User: The target is damage-inducible protein DinB.

Target sequence: MSDPTLLFEAFHRNARVNAFLLDELTDADLARSDGQGGMTVAQLLSHMGASRGGWLQEMSPAFAASALALTGGESIWGWHTADRATLGAMLSAGDEAALQAVQAHLDSGEPFADPRGVDTFASHPAHFLLYMIVHDANHRGQIVALLRQSGASPERLDRLEQQWDLWRK

Starting binder: DDELELTVKVKVNDKEVTVTIRVRVDDKDVRVELSPVGDNRYMLIIPSANGSITLVYLEFDDDGKLISIRIRRYDKR

A model of the two together, with the target as the first chain:
């Protein structure tokens, strides 16, 4: 039986990295895409924030209501916004929902529901937090790449590297 | 900033619990949405007319006593 304390701490650090990234982005940055039909920065952030509630509505619906409320009744899969306040709120609500769902299932020993047959999250609820960290890191990489492609200055890109200190310290 | 006093009713283990909280907001004309976060926990969504959003996370013990309040504010700019 593993001690999930370090994983929960890593998830909190991941949340700080996401908040830092959102604070560093300008409104113009939020609209940037690859020009090839890919998601905008705002859409990537929306997808990151919404994915928590999206999975939870299937795996543990009692924990999804707060993230679903922020969509204003829209389907959470495919939901997006360029509104900075809403992006921040969705990231926060999604993270809180995921933390509380995982903690509750670890405490009870009840697996997540698994209508998709994924198995990994049902058998190992804490793995969902790790999956969200990896999922977010992938999309944060896409966001930084879009900024570089758009001509972000070396100084600005160096400032974004402060995210590593949020992980390490 | 204006301070609002909000009274909310929630269910904790089949008990109705009323709690009053004070929340600083940008204006007095706000609407509040309450969403459960599993058992014993709730999130209030307080959107302001200026476009900011305040989230209030409430945690209760099994007897219905409020044991934690966390407030997060997200500004438009």
């Amino acid at each position: 039986m593993s001690d999930p304390t370090l994983l929960f701490e890593a998830f909190h650090r991941n949340a700080r990295v996401n908040a830092f990234l959102l604070d560093e982005l300008t409104d113009a940055d939020l609209a940037r895409s690859d020009g090839q039909g890919g998601m905008t920065v705002a859409q990537l952030l929306s997808h990151m924030g919404a994915s928590r509630g999206g999975w939870l509505q299937e795996m543990s619906p009692a924990f999804a209501a707060s993230a679903l409320a922020l969509t204003g009744g829209e389907s959470i899969w495919g939901w997006h916004t360029a509104d900075r306040a809403t992006l921040g709120a969705m990231l926060s609500a999604g993270d809180e929902a995921a933390l509380q769902a995982v903690q509750a299932h670890l405490d009870s020993g009840e697996p997540f529901a698994d209508p998709r047959g994924v198995d990994t999250f049902a058998s190992h609820p804490a793995h969902f937090l790790l999956y969200m960290i990896v999922h977010d890191a992938n999309h944060r990489g896409q966001i930084v790449a879009l900024l570089r492609q758009s001509g972000a200055s070396p100084e600005r890109l160096d400032r974004l590297e402060q995210q590593w200190d949020l992980w390490r310290k | 900033d204006d301070e609002l006093e909000l009274t909310v009713k929630v269910k904790v283990n089949d008990k109705e619990v009323t709690v009053t909280i004070r929340v600083r907001v940008d204006d007095k004309d706000v609407r509040v949405e309450l969403s459960p976060v599993g058992d014993n926990r709730y999130m209030l969504i307080i959107p302001s007319a200026n476009g900011s959003i305040t989230l209030v996370y409430l945690e209760f013990d099994d007897d219905g006593k409020l044991i934690s309040i966390r407030i997060r504010r997200y500004d438009k700019r």

Reply: All structures and outcomes here are computed predictions, unconfirmed by experiment.

User: What does V37A do to the binder?

Reply: It is predicted to be advantageous and gives us the working design. Valine rests against target Q100, whereas alanine just grazes target A62, F63 and S66. Binder P36 gains a backbone hydrogen bond with target S66, and binder D39 meets target F63, although binder Y57 loses its bonds to the backbone of target S92 and A93. A smaller side chain probably lets this strand settle closer to the helix.

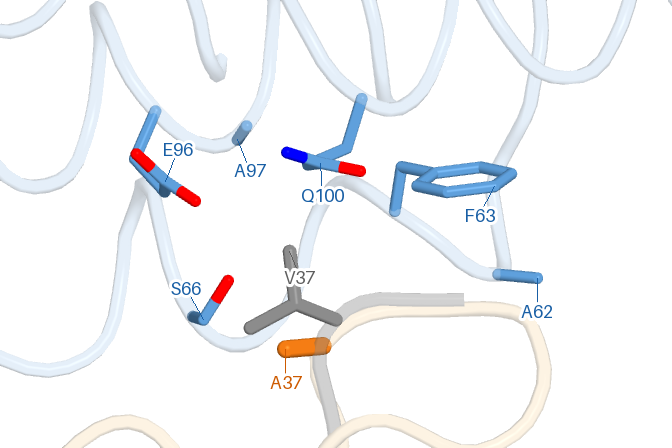
V37A near target A62, F63, S66 and Q100, with the old side chain gray, the new one orange and target residues blue. Here and below, any dashes link polar atoms that lie close in one sampled model; a bond that most other predictions lack is treated as absent in the text.

User: And L55I?

Reply: That mutation is predicted to be damaging, so leucine stays. Both side chains lie against target A89, and the contacts do not explain the difference.

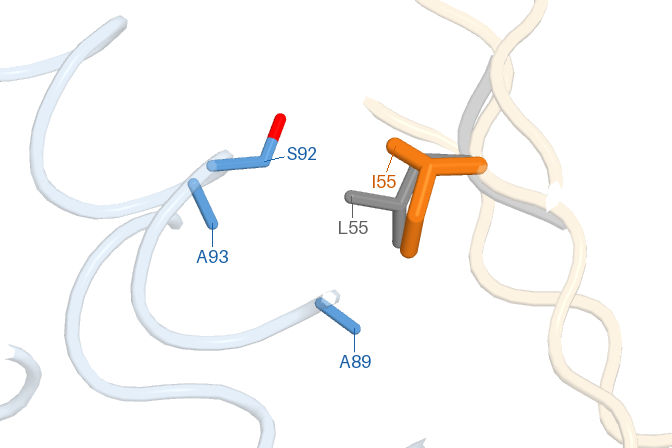
L55I beside target A89, S92 and A93.

User: What about D75G, in a binder loop?

Reply: It is predicted to be severely damaging and is dropped. Aspartate only skims target R84 and A85, yet with glycine the binder can no longer be placed reliably. Added backbone flexibility may be responsible.

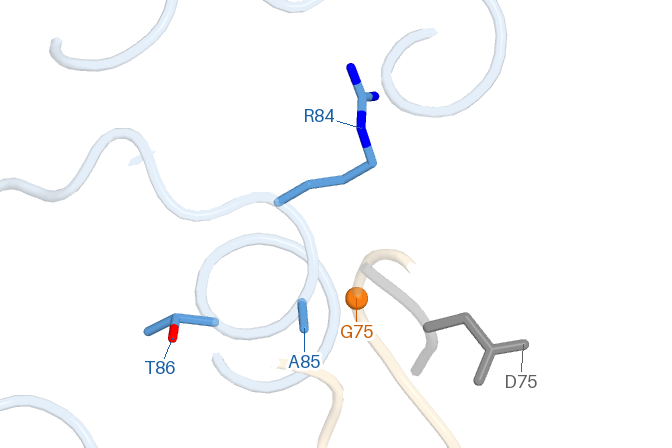
D75G laid onto the earlier design's pose, with target R84, A85 and T86.

User: How does D75I compare?

Reply: Isoleucine is predicted to be tolerated, with no gain, so D75 remains. It has the same faint contact with target R84 and A85, suggesting that the negative charge is dispensable.

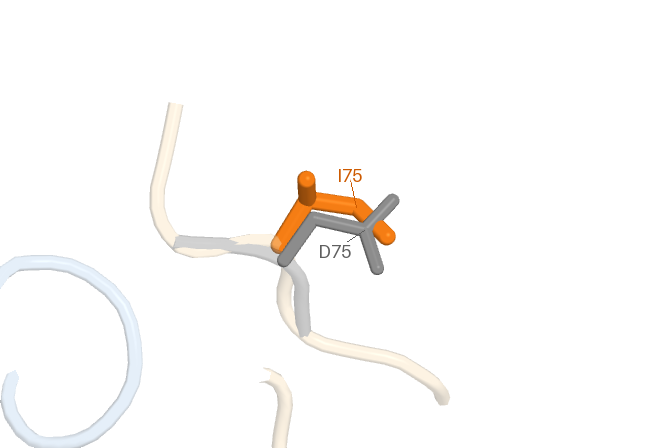
D75I, with no target residue close enough to be drawn.

User: And D75Y?

Reply: This candidate is also predicted to be tolerated, and the working design is unchanged. Like aspartate, the ring merely brushes target R84 and A85. Since such different side chains serve equally, the trouble with glycine plausibly lies in the backbone.

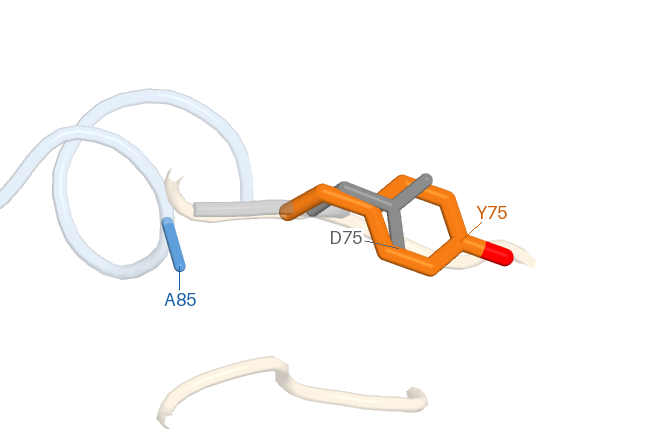
D75Y near target A85.

User: What happens with Y74F?

Reply: The mutation is predicted to be advantageous and joins V37A. Phenylalanine covers target A85, G88, A89 and S92 as tyrosine does, but cannot hydrogen-bond to S92. These small residues offer a flat, largely nonpolar bed for a ring, where the hydroxyl's bond may not repay the cost of shedding water.

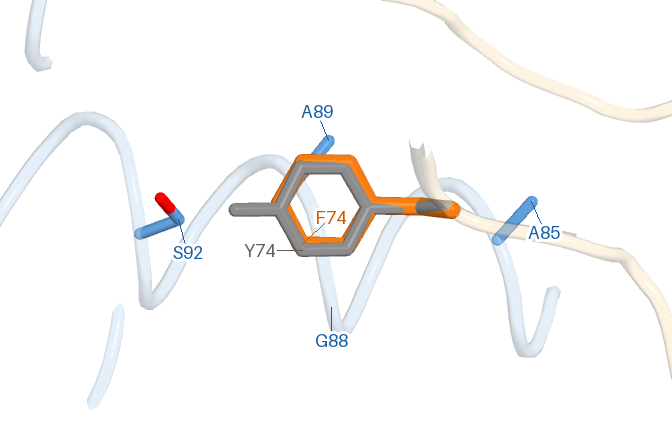
Y74F against target A85, G88, A89 and S92.

User: How does R41L fare?

Reply: It is predicted to be tolerated but is not carried forward. Leucine keeps arginine's contact with target Q100 without the hydrogen bond. Binder S35 and G38 lose bonds to the backbone of target S66 and A62, respectively, while binder R72 gains a salt bridge with target E96. These changes may roughly cancel.

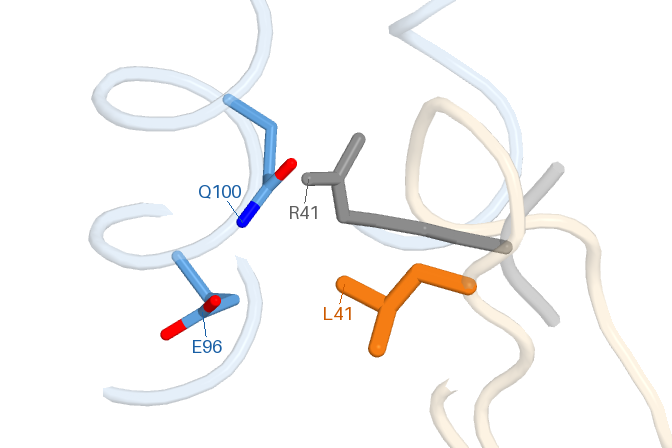
R41L near target E96 and Q100.

User: What if A37V restores the valine?

Reply: Reverting is predicted to be damaging, so alanine stays. The side chain leaves the vicinity of target A62, F63 and S66 to lean on target Q100 again. Binder S35 loses its bond to the backbone of target S66, and binder D39 parts from target F63, consistent with valine holding the strand away.

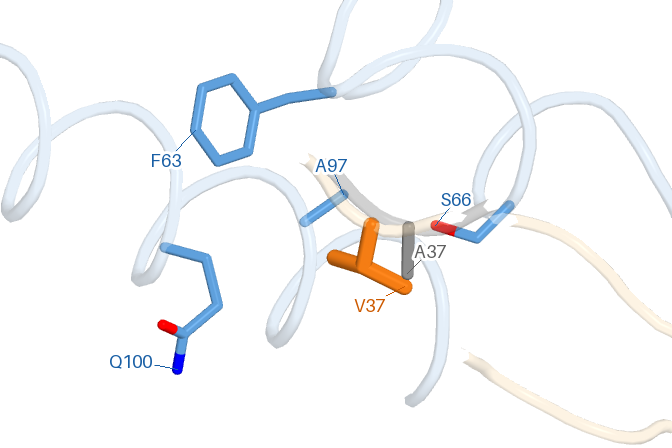
A37V among target F63, S66, A97 and Q100.

User: And A37Y?

Reply: Tyrosine is likewise predicted to be damaging and is set aside. It reaches target E96 and Q100, and binder Y57 regains hydrogen bonds to target S92 and A93. However, binder S35, G38 and D39 lose their links to target S66, A62 and F63, respectively. Both larger residues apparently disturb the strand's fit.

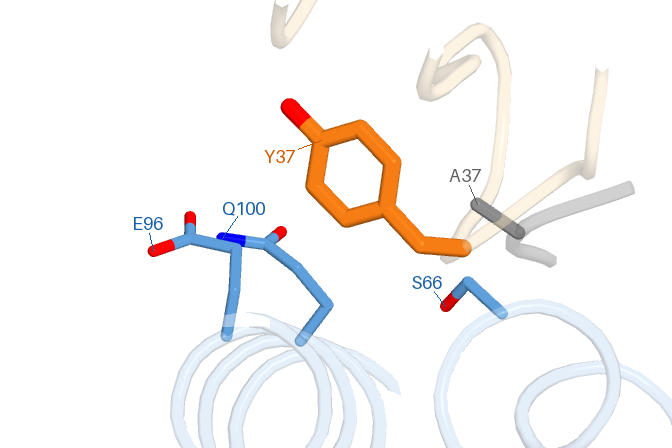
A37Y near target S66, E96 and Q100.

User: What does P47R do?

Reply: It is predicted to be advantageous and enters the working design alongside V37A/Y74F. Proline has no consistent contact with the target, and arginine only lightly touches target L70 and T86, which explains little. Replacing proline restores a backbone NH and may let this binder strand form more regularly.

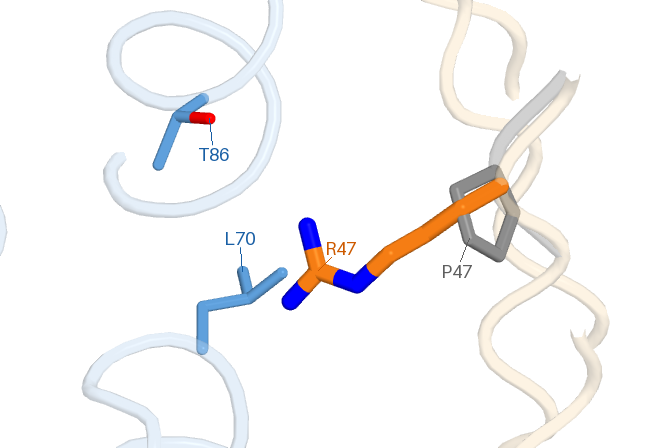
P47R near target L70 and T86.

User: How about R77K?

Reply: Lysine is predicted to be tolerated, with no benefit, so arginine remains. Both are positively charged and only graze target R84, so little changes at the binder's tail.

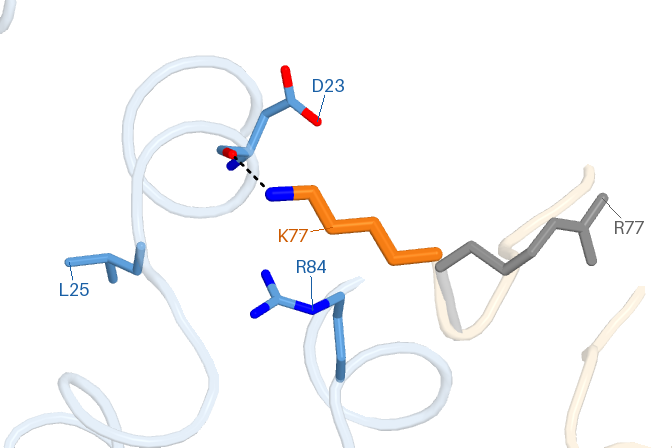
R77K with target D23, L25 and R84.

User: And R70K?

Reply: The swap is predicted to be tolerated and leaves the working design as it is. Lysine keeps the positive charge and preserves arginine's salt bridge with target E96.

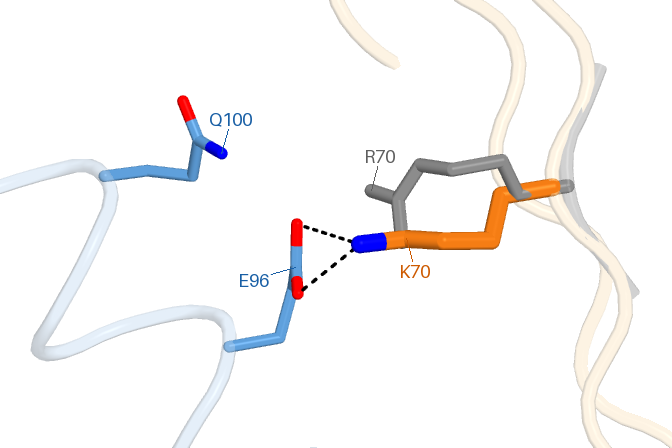
R70K beside target E96 and Q100.

User: What is the effect of G38M?

Reply: This candidate is predicted to be damaging, and glycine is kept. Methionine lies against target A62 and F63, but glycine's backbone hydrogen bond with A62 disappears. Binder S35 and P36 lose their bonds to target S66, and binder D39 leaves target F63. Binder Y57 again bonds to target S92 and A93, evidently without compensating. The added bulk probably prevents the backbones from approaching closely.

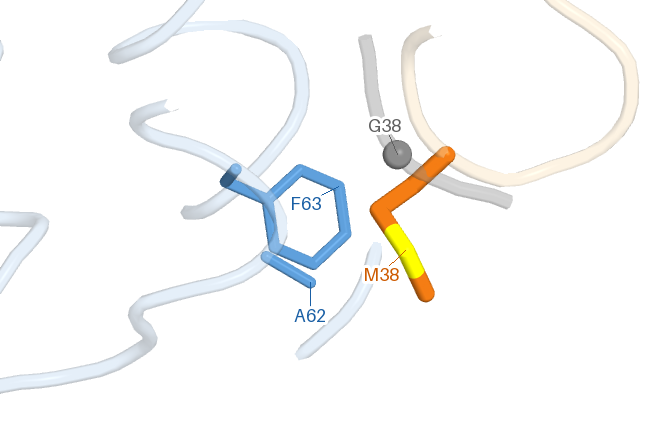
G38M against target A62 and F63.

User: What about reversing a charge with R70E?

Reply: R70E is predicted to be tolerated, though it is not adopted. Glutamate gives up the salt bridge with target E96 and finds no lasting contact, but binder R41 and R72 pair with E96 instead. R41 loses its hydrogen bond to target Q100, and binder G38 its bond to target A62. Neighboring arginines seem able to cover for R70.

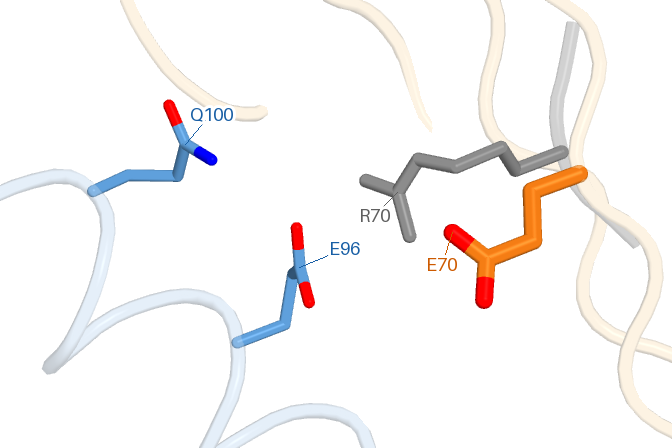
R70E near target E96 and Q100.

User: And E33W?

Reply: Tryptophan is predicted to be tolerated without improving anything, so glutamate stays. Either residue only brushes target A69. Binder R47 gains a salt bridge with target D83 and a hydrogen bond to target T86, while binder I45 loses contact with target A69 and L70, perhaps an even trade.

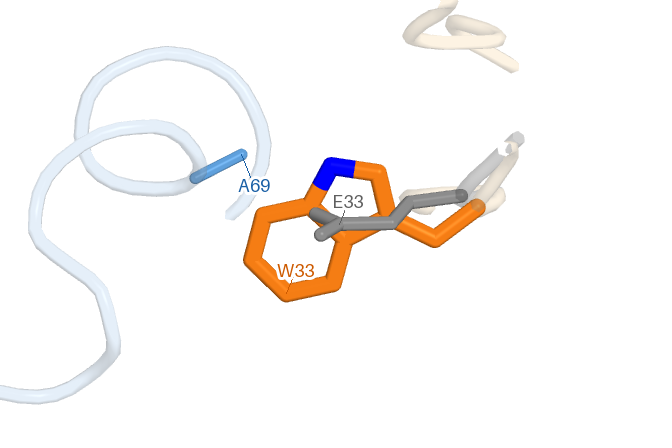
E33W near target A69.

User: Which design comes out best overall?

Reply: V37A/P47R/Y74F, which is predicted to be strongly advantageous over the starting binder and has a confidently modelled interface.

Final sequence: DDELELTVKVKVNDKEVTVTIRVRVDDKDVRVELSPAGDNRYMLIIRSANGSITLVYLEFDDDGKLISIRIRRFDKR

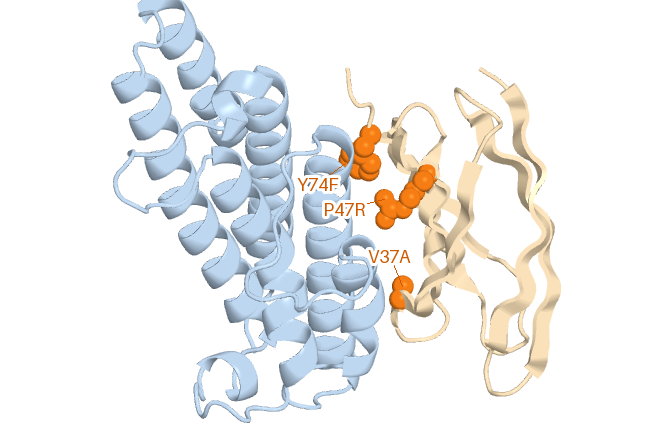
The final complex, with the target pale blue, the binder pale orange and side chains that differ from the start as orange spheres.

User: What does this target want from a binder?

Reply: The predictions favor a sheet lying close against its helices. Along one strand, binder S35, P36 and G38 hydrogen-bond to the backbone around target A62, A65 and S66, and binder D39 in the adjoining loop meets target F63. This close fit appears to need small residues: alanine at binder position 37 and glycine at 38.

Nonpolar side chains cover the middle. Binder M43 sits on target S66 and A93, binder I45 on target A69 and L70, and binder I53 on target A85, T86 and A89, though these three are untested by mutation. Over target A89, leucine is favored over isoleucine at binder position 55, and phenylalanine over tyrosine at 74. At binder position 47, arginine is preferred to proline.

The polar contacts look more adaptable. Binder R41 bonds to target Q100 and binder R70 to target E96, yet each can be replaced individually, and E96 can find other positive partners. Binder positions 33, 75 and 77 also allow some variation.

The predictions argue against bulk at binder positions 37 and 38, especially against glycine at 75, and against gaining side-chain contacts at the expense of the close backbone fit.